# Mutating a nanobody against a thioredoxin family protein

The target was a thioredoxin family protein from a Bacteroidales bacterium.

Target sequence: MEVANSPSVNADSSAPTITVTDGKPVVVDFSASWCPPCQQLKPIFASLTKEFEGRVTMVTVDVDENSDMAAKFDVHSIPTLIFFDANGSQQDRLEGFVPEDVLRSRIENLLNSPN

Starting nanobody, numbered sequentially along the chain: QVQLQESGGGLVQAGGSLRLSCAASAAIFRNLVMGWYRQAPGKERAAAAAADYDGNTVAADSVKGRFTISRDNAKNTVYLQMNSLKPEDTAVYYCAARSLRDPPRRYWGQGTQVTVSS

A model of the two together, with the target as the first chain:
């Protein structure tokens, strides 16, 4: 499920959070058009979205349409992946293109973390 | 901040050619993917062609083979060579730039009118 609009943002801690309503961790891909490494990542992200369907919510957020969210999470470059646990807290962050095996491993770490 | 200065528009007969240019501020030029959008009367603004710092290019199907984008990194400038122009190419052409970092953002030029008469 790719959503143009961002998940809810709760920025009332030292690290910004999101609101999670279904009890599943979330991976957000901050992306945009005319971004070659974003395009390179796109099929990898889509494949892993299918692989982890039902266990992790994976969404792409366009930084041109969601500049406030990108700013709140200190997105300094695209693509940037941010990993949120089931409570909406940031657990991991990757900047730039990453291969599928690296991204899969980080999703698995997220699922195996306490909470 | 990025400022984009475009030029080269005007009136041309069908079958003719025009060359658009767009200069960007030097500070972040190497980080920019630059190119052109166009907006025809009554239509949505649509991407036409873009080039990155390394010379990789992309073009919309509607202009492939007729429009060529090129980039002069020494002058911080991109060019759109428009050949075999048709009346349906009549539009305001907007230079645009995409920064991938610090912050990731899209920038627009003021637009230049291209009018292709039959």
């Amino acid at each position: 499920m790719e959503v143009a609009n961002s998940p809810s943002v709760n920025a009332d801690s030292s690290a910004p959070t999101i609101t999670v309503t279904d009890g599943k961790p979330v991976v957000v891909d901050f992306s945009a058009s005319w971004c070659p490494p974003c395009q390179q990542l796109k099929p990898i992200f889509a494949s892993l979205t299918k692989e982890f369907e039902g266990r992790v919510t994976m969404v792409t957020v366009d930084v041109d349409e969601n500049s406030d969210m990108a700013a709140k999470f200190d997105v300094h470059s695209i693509p940037t992946l941010i990993f949120f646990d089931a409570n909406g807290s940031q657990q991991d962050r990757l900047e730039g293109f990453v291969p599928e095996d690296v991204l899969r491993s980080r999703i698995e770490n997220l699922l195996n973390s306490p909470n | 901040q990025v400022q984009l200065q475009e030029s080269g528009g005007g009136l041309v007969q069908a079958g003719g050619s025009l060359r658009l240019s767009c200069a960007a501020s030097a500070a972040i030029f190497r980080n920019l993917v630059m190119g052109w959008y166009r907006q025809a009367p009554g239509k949505e603004r649509a991407a036409a062609a873009a080039a990155d710092y390394d010379g990789n290019t992309v073009a919309a199907d509607s202009v492939k083979g007729r429009f060529t984008i090129s980039r002069d990194n020494a002058k911080n400038t991109v060019y759109l060579q428009m050949n075999s122009l048709k009346p349906e190419d009549t539009a305001v052409y907007y230079c645009a730039a995409r920064s991938l970092r610090d912050p990731p953002r899209r920038y627009w030029g003021q637009g230049t009118q291209v009018t292709v008469s039959s």

All structures and binding effects here were computed, not measured, with each verdict resting on how a prediction rated the interface.

## Step 1: replacing Ser99, Leu100, Pro103 and Pro104

We begin in the nanobody's CDR3 loop, with aspartate in place of Ser99, methionine in place of Leu100, isoleucine in place of Pro103 and lysine in place of Pro104. This design ranked higher than the start and became the baseline.

Like the leucine, Met100 touched the target's Cys35 and Pro37 and made a backbone hydrogen bond with Ile78, but its packing moved from Ile78 to Trp34. Asp99 only grazed Trp34. Ile103 settled against the target's Val63, His76, Ser77 and Ile78, largely taking over from Pro104, while Lys104 found no steady partner. Unlike proline, isoleucine has a backbone NH to donate, which may explain its new hydrogen bond with His76.

The pose also shifted. The nanobody's Val58 gained the target's Trp34, Pro36 and Gln39, while its Ala96 left Trp34 and its Arg98 lost a hydrogen bond to Ser33. No single mutation can take the credit.

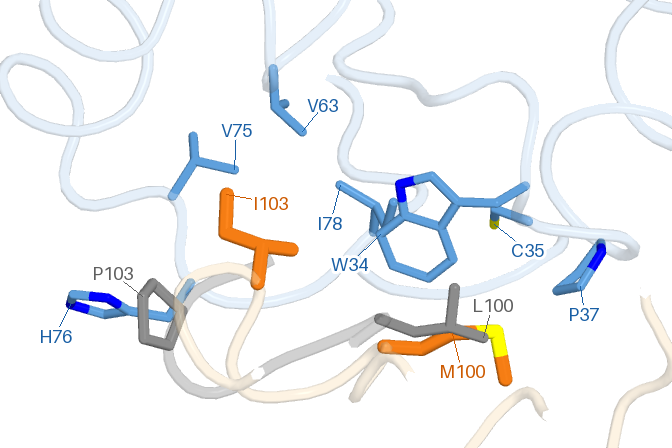
Methionine in place of Leu100 and isoleucine in place of Pro103, with old side chains gray, new ones orange, and target residues including Trp34, Pro37 and His76 blue. Each close-up shows one of several predicted models, with close polar atoms joined by dashes; the discussion ignores those that don't recur across predictions.

## Step 2: replacing Asp52, Asn56, Arg98 and Asp102

With asparagine in place of Asp52, leucine in place of Asn56, asparagine in place of Arg98 and glutamate in place of Asp102, the nanobody was predicted to bind more weakly, so the baseline stayed.

In CDR2, Asn52 only brushed the target's Pro36, where aspartate had packed. Leu56 traded a hydrogen bond to Gln40 for packing against Pro36, Pro37 and Gln40. In CDR3, Asn98 gave up the salt bridge to the target's Asp64 and Met100 lost Cys35, although Glu102 added contacts with His76. The cause could not be singled out.

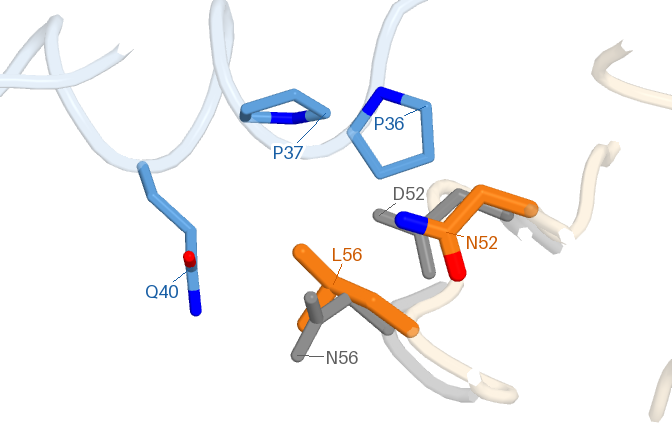
Leucine in place of Asn56 and asparagine in place of Asp52, beside the target's Pro36, Pro37 and Gln40.

## Step 3: replacing Asp52 and Ile103

Glycine in place of Asp52, together with methionine in place of Ile103, ranked far lower and was dropped.

Lacking a side chain, Gly52 hardly reached the target's Pro36. Met103 gained Val75 but let go of Ser77 and Ile78. The target's Trp34 exchanged the nanobody's Val58 and Met100 for its Ala47 and Ala49, suggesting that the ring sat differently.

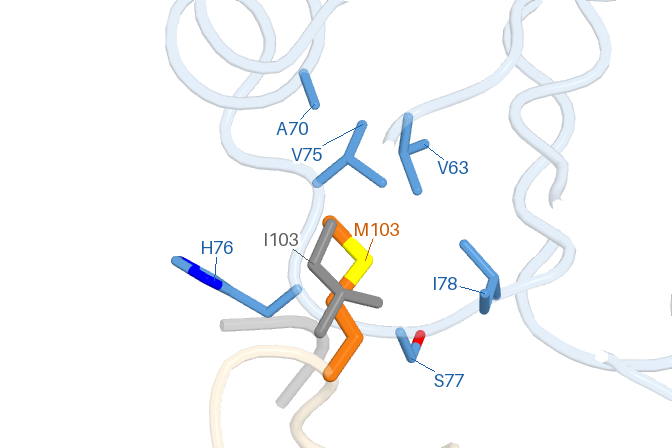
Methionine in place of Ile103, among the target's Val63, Val75, His76 and Ile78.

## Step 4: replacing Met100

Arginine in place of Met100 made a poorer predicted binder, and methionine stayed.

Methionine had covered the target's Trp34, Cys35 and Pro37. Arginine lost all three, along with the backbone hydrogen bond to Ile78, and merely skimmed His76, Ser77 and Ile78. A charged group probably fits badly on this nonpolar patch.

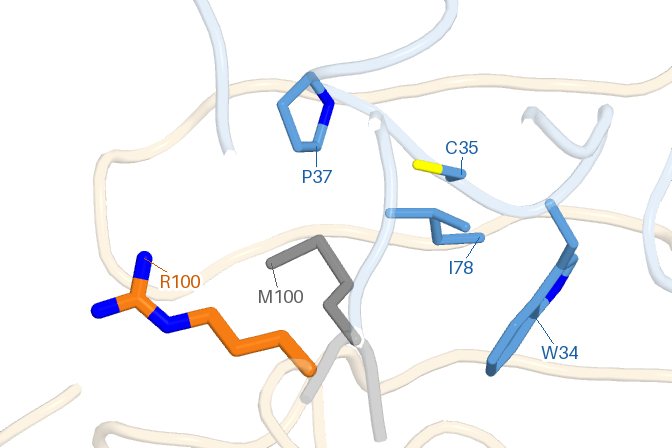
Arginine in place of Met100, with the target's Trp34, Cys35, Pro37 and Ile78.

## Step 5: replacing Asn31

With serine in place of Asn31, in CDR1, the nanobody was predicted to bind more tightly, and this became the baseline.

Neither residue touched the target steadily, so contacts do not explain the gain. An effect on loop shape is one possibility.

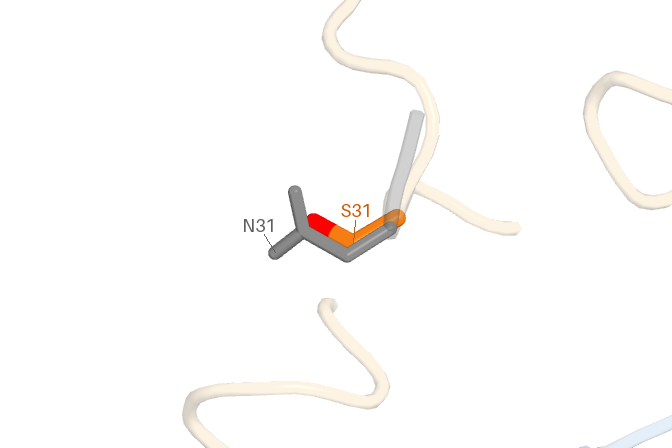
Serine in place of Asn31, with no target residue near enough to draw.

## Step 6: replacing Asp52 and Asp102

Phenylalanine in place of Asp52 and asparagine in place of Asp102 gave a far poorer predicted binder, which was discarded.

The aspartates had met the target's Pro36 and the backbone of His76, respectively. The variant could not be placed reliably, so its contacts are unknown. A bulky ring may have crowded Pro36, but that is conjecture.

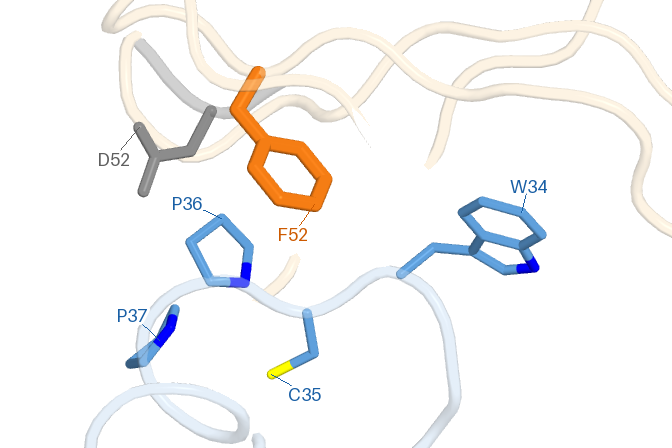
Phenylalanine in place of Asp52, with the target's Trp34, Cys35, Pro36 and Pro37.

## Step 7: replacing Arg98

On its own, asparagine in place of Arg98 left the ranking about level, and arginine was retained.

Asparagine still lay against the target's Trp34 but lost the salt bridge to Asp64, while the nanobody's Ile103 picked up Val75. The bridge therefore seemed dispensable, which points toward the other mutations for the decline in step 2.

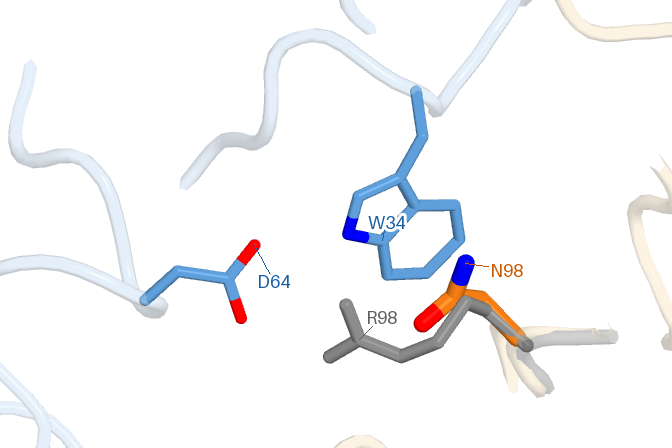
Asparagine in place of Arg98, near the target's Trp34 and Asp64.

## Step 8: replacing Val33, Arg98, Asp99 and Met100

Next came threonine in place of Val33, leucine in place of Arg98, serine in place of Asp99 and alanine in place of Met100. Predicted binding was much weaker, and none was kept.

Thr33, in CDR1, held the target's Trp34 but lost Pro36. Ala100 kept Trp34 and the backbone bond yet fell short of Cys35 and Pro37. Leu98 lost the salt bridge, and Ser99 remained peripheral. Thinner nonpolar packing plausibly outweighed the gains, including a hydrogen bond from the nanobody's Tyr37 to Trp34.

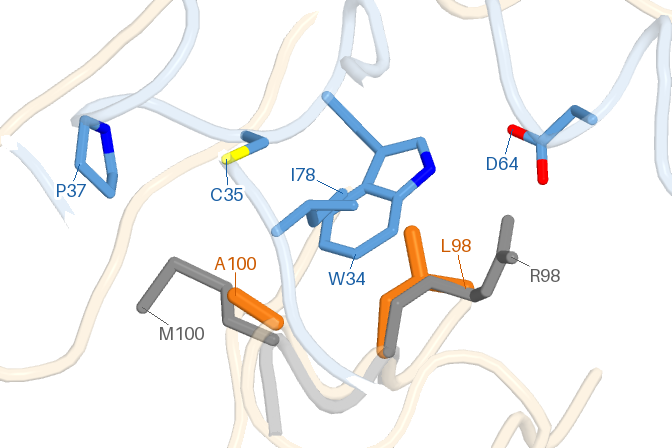
Alanine in place of Met100 and leucine in place of Arg98, with the target's Trp34, Cys35, Pro37 and Asp64.

## Step 9: replacing Leu32, Arg98, Asp99 and Asp102

Phenylalanine in place of Leu32, with asparagine in place of each of Arg98, Asp99 and Asp102, ranked about the same, and the baseline stood.

Position 32 stayed off the target and position 99 at its edge. The salt bridge went again, as did the contact of Ile103 with the target's Ser77. Asn102 preserved the backbone hydrogen bond to His76, which needs no side-chain charge. That makes Phe52 the likelier source of trouble in step 6.

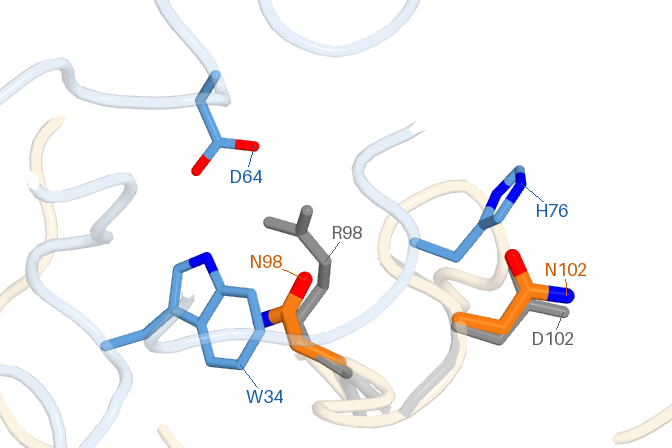
Asparagine in place of both Arg98 and Asp102, with the target's Trp34, Asp64 and His76.

## Step 10: replacing Ile28 and Leu32

Leucine in place of Ile28 and phenylalanine in place of Leu32 produced a better predicted binder, which took over as the baseline.

Neither CDR1 position had a steady target contact before or after. Indeed, the nanobody's Ile103 lost the target's Ser77, and its Arg106 lost a salt bridge to Asp64. The contacts leave this improvement unexplained.

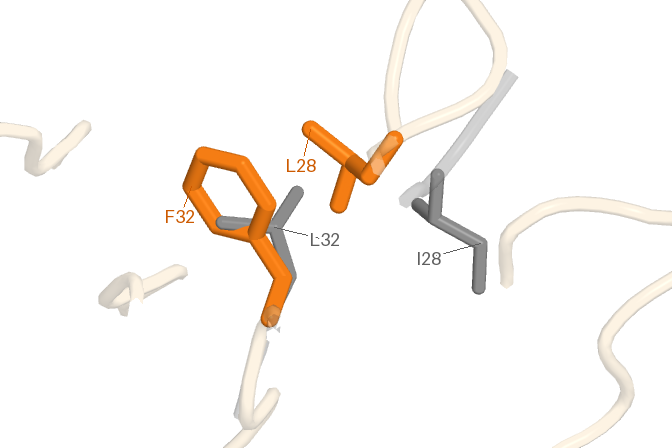
Leucine in place of Ile28 and phenylalanine in place of Leu32, with no target residue close enough to show.

## Step 11: replacing Val33 and Asp52

With leucine in place of Val33 and glutamate in place of Asp52, the design ranked far lower and was set aside.

Both longer side chains kept their partners, the target's Trp34 and Pro36 for Leu33 and Pro36 for Glu52. However, Met100 lost Trp34 and Pro37, and Trp34 met the nanobody's Ala47, Ala49 and Ala96. The extra bulk may have nudged the target out of position.

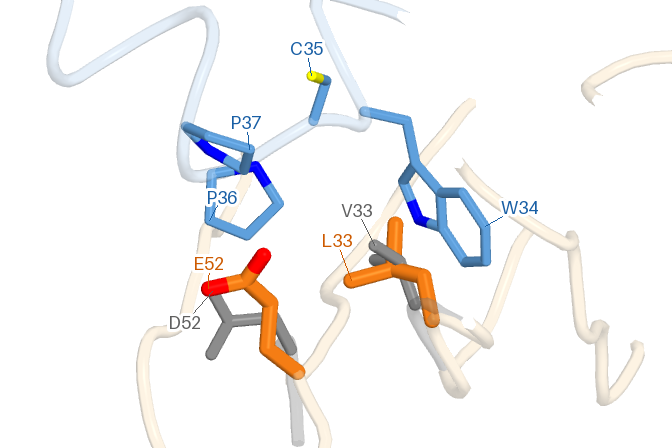
Leucine in place of Val33 and glutamate in place of Asp52, beside the target's Trp34 and Pro36.

## Step 12: replacing Asn56, Arg98, Met100 and Ile103

Glutamate in place of Asn56, methionine in place of Arg98, isoleucine in place of Met100 and tyrosine in place of Ile103 weakened predicted binding, leaving the baseline unchanged.

Glu56 stayed marginal, and Ile100 matched methionine's contacts. Tyr103 added the target's Ala70 and Val75. Met98 lost the salt bridge to Asp64, but the nanobody's Arg106 regained one. Nothing here clearly accounts for the decline.

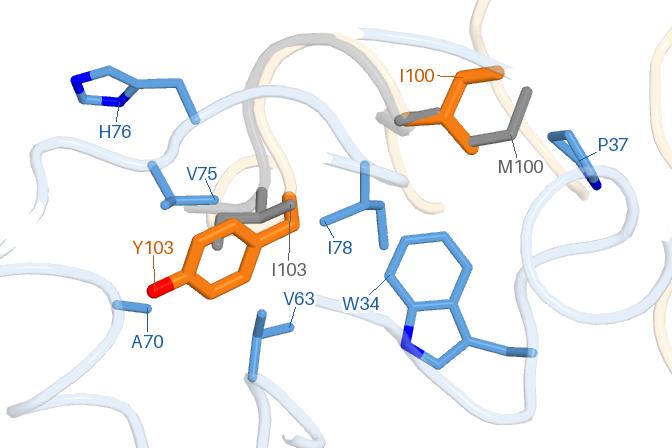
Tyrosine in place of Ile103 and isoleucine in place of Met100, with target residues including Trp34, Pro37, Ala70 and Val75.

## Step 13: replacing Val33

Isoleucine in place of Val33 ranked lower, so valine remained.

Just one carbon larger, isoleucine still touched the target's Trp34 and Pro36. Yet Trp34 parted from the nanobody's Arg98 and Met100 and engaged its Trp36, Ala47 and Ala49. This echo of step 11 suggests there was little room to spare.

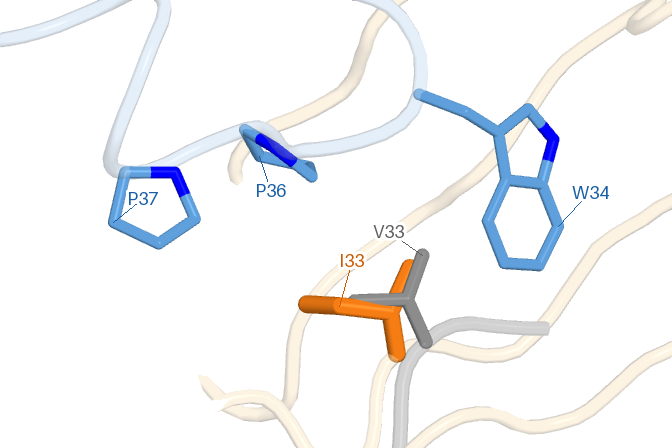
Isoleucine in place of Val33, next to the target's Trp34, Pro36 and Pro37.

## Step 14: replacing Leu28, Phe29, Arg98 and Asp102

A poorer predicted binder came from isoleucine in place of Leu28, serine in place of Phe29, histidine in place of Arg98 and asparagine in place of Asp102. It was not carried forward.

His98 kept the target's Trp34, the salt bridge to Asp64 passed to the nanobody's Arg106, and Asn102 held its backbone bond. Positions 28 and 29 made no steady target contact, so any cost there was presumably indirect.

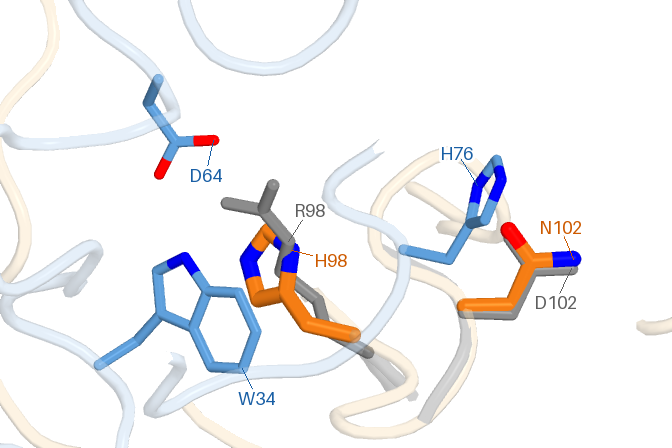
Histidine in place of Arg98 and asparagine in place of Asp102, with the target's Trp34, Asp64 and His76.

## Step 15: replacing Val33, Thr57, Ile103 and Arg106

With alanine in place of Val33, valine in place of Thr57, arginine in place of Ile103 and tryptophan in place of Arg106, the nanobody was predicted to bind far more weakly, and the baseline held.

No trustworthy pose emerged. Thr57 and Arg106 had contributed little contact, whereas Val33 and Ile103 had both packed against the target's Trp34. Shrinking one and charging the other may have undone that packing.

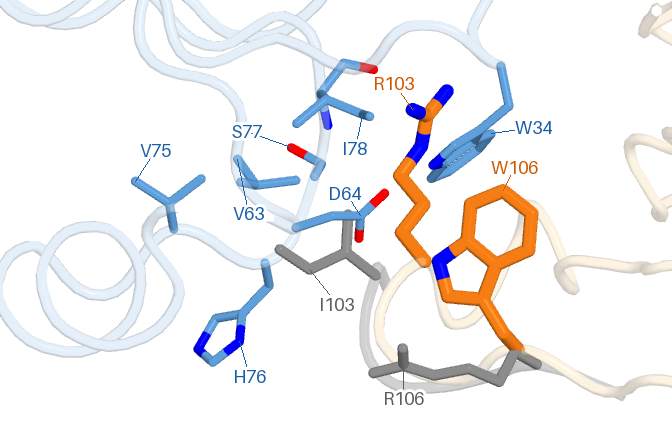
Arginine in place of Ile103 and tryptophan in place of Arg106, overlaid on the baseline's pose with the target's Trp34, Val63, Asp64 and His76.

## Step 16: replacing Asn56, Val58, Asp99 and Arg101

Tryptophan in place of Asn56, leucine in place of Val58, tryptophan in place of Asp99 and histidine in place of Arg101 ranked far lower and were not adopted.

Trp56 reached the target's Pro36 and Gln39, but Leu58 abandoned those residues and Trp34 for Ser33. Trp99 found no steady partner, His101 remained peripheral, and Met100 lost the target's Pro37. A bulkier CDR2 may have disturbed the fit.

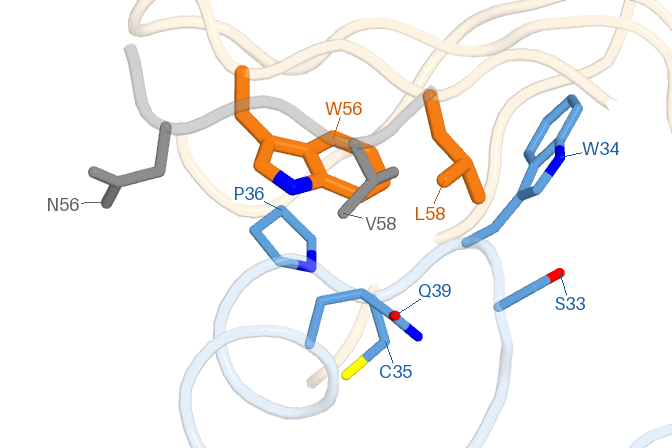
Leucine in place of Val58 and tryptophan in place of Asn56, with the target's Ser33, Trp34, Pro36 and Gln39.

## What the predictions favor against this target

The best design came from step 10 and also carried the mutations of steps 1 and 5. It ranked far higher than the start, with a confidently predicted interface.

Final nanobody: QVQLQESGGGLVQAGGSLRLSCAASAALFRSFVMGWYRQAPGKERAAAAAADYDGNTVAADSVKGRFTISRDNAKNTVYLQMNSLKPEDTAVYYCAARDMRDIKRRYWGQGTQVTVSS

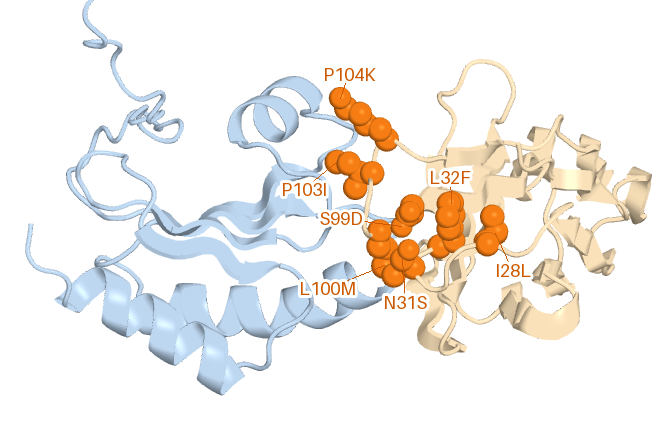
The whole final complex, with the target pale blue, the nanobody pale orange and side chains that differ from the start as orange spheres.

The predictions favored a close, mostly nonpolar fit around the target's Trp34, supplied by the nanobody's Val33, Tyr37, Val58, Arg98, Met100 and Ile103. Position 100 suited an uncharged chain long enough to reach the target's Cys35 and Pro37, and position 103 suited isoleucine against Val63, His76 and Ile78. Backbone hydrogen bonds tied position 100 to Ile78, and positions 102 and 103 to His76.

Around the target's Pro36, the preferred residues were the compact Val33, Asp52 and Val58, though only position 33 was tested alone. Positions 98 and 102 tolerated asparagine, and the salt bridge to the target's Asp64 appeared optional. In CDR1, Ser31 and the pairing of Leu28 with Phe32 helped without steady target contact.

The predictions argued against arginine at 100, extra bulk at 33 and, more tentatively, any replacement of Asp52. They also disfavored trading Met100's hold on the target's Trp34 for contacts with the framework's Ala47 and Ala49, an exchange seen only in designs that ranked lower.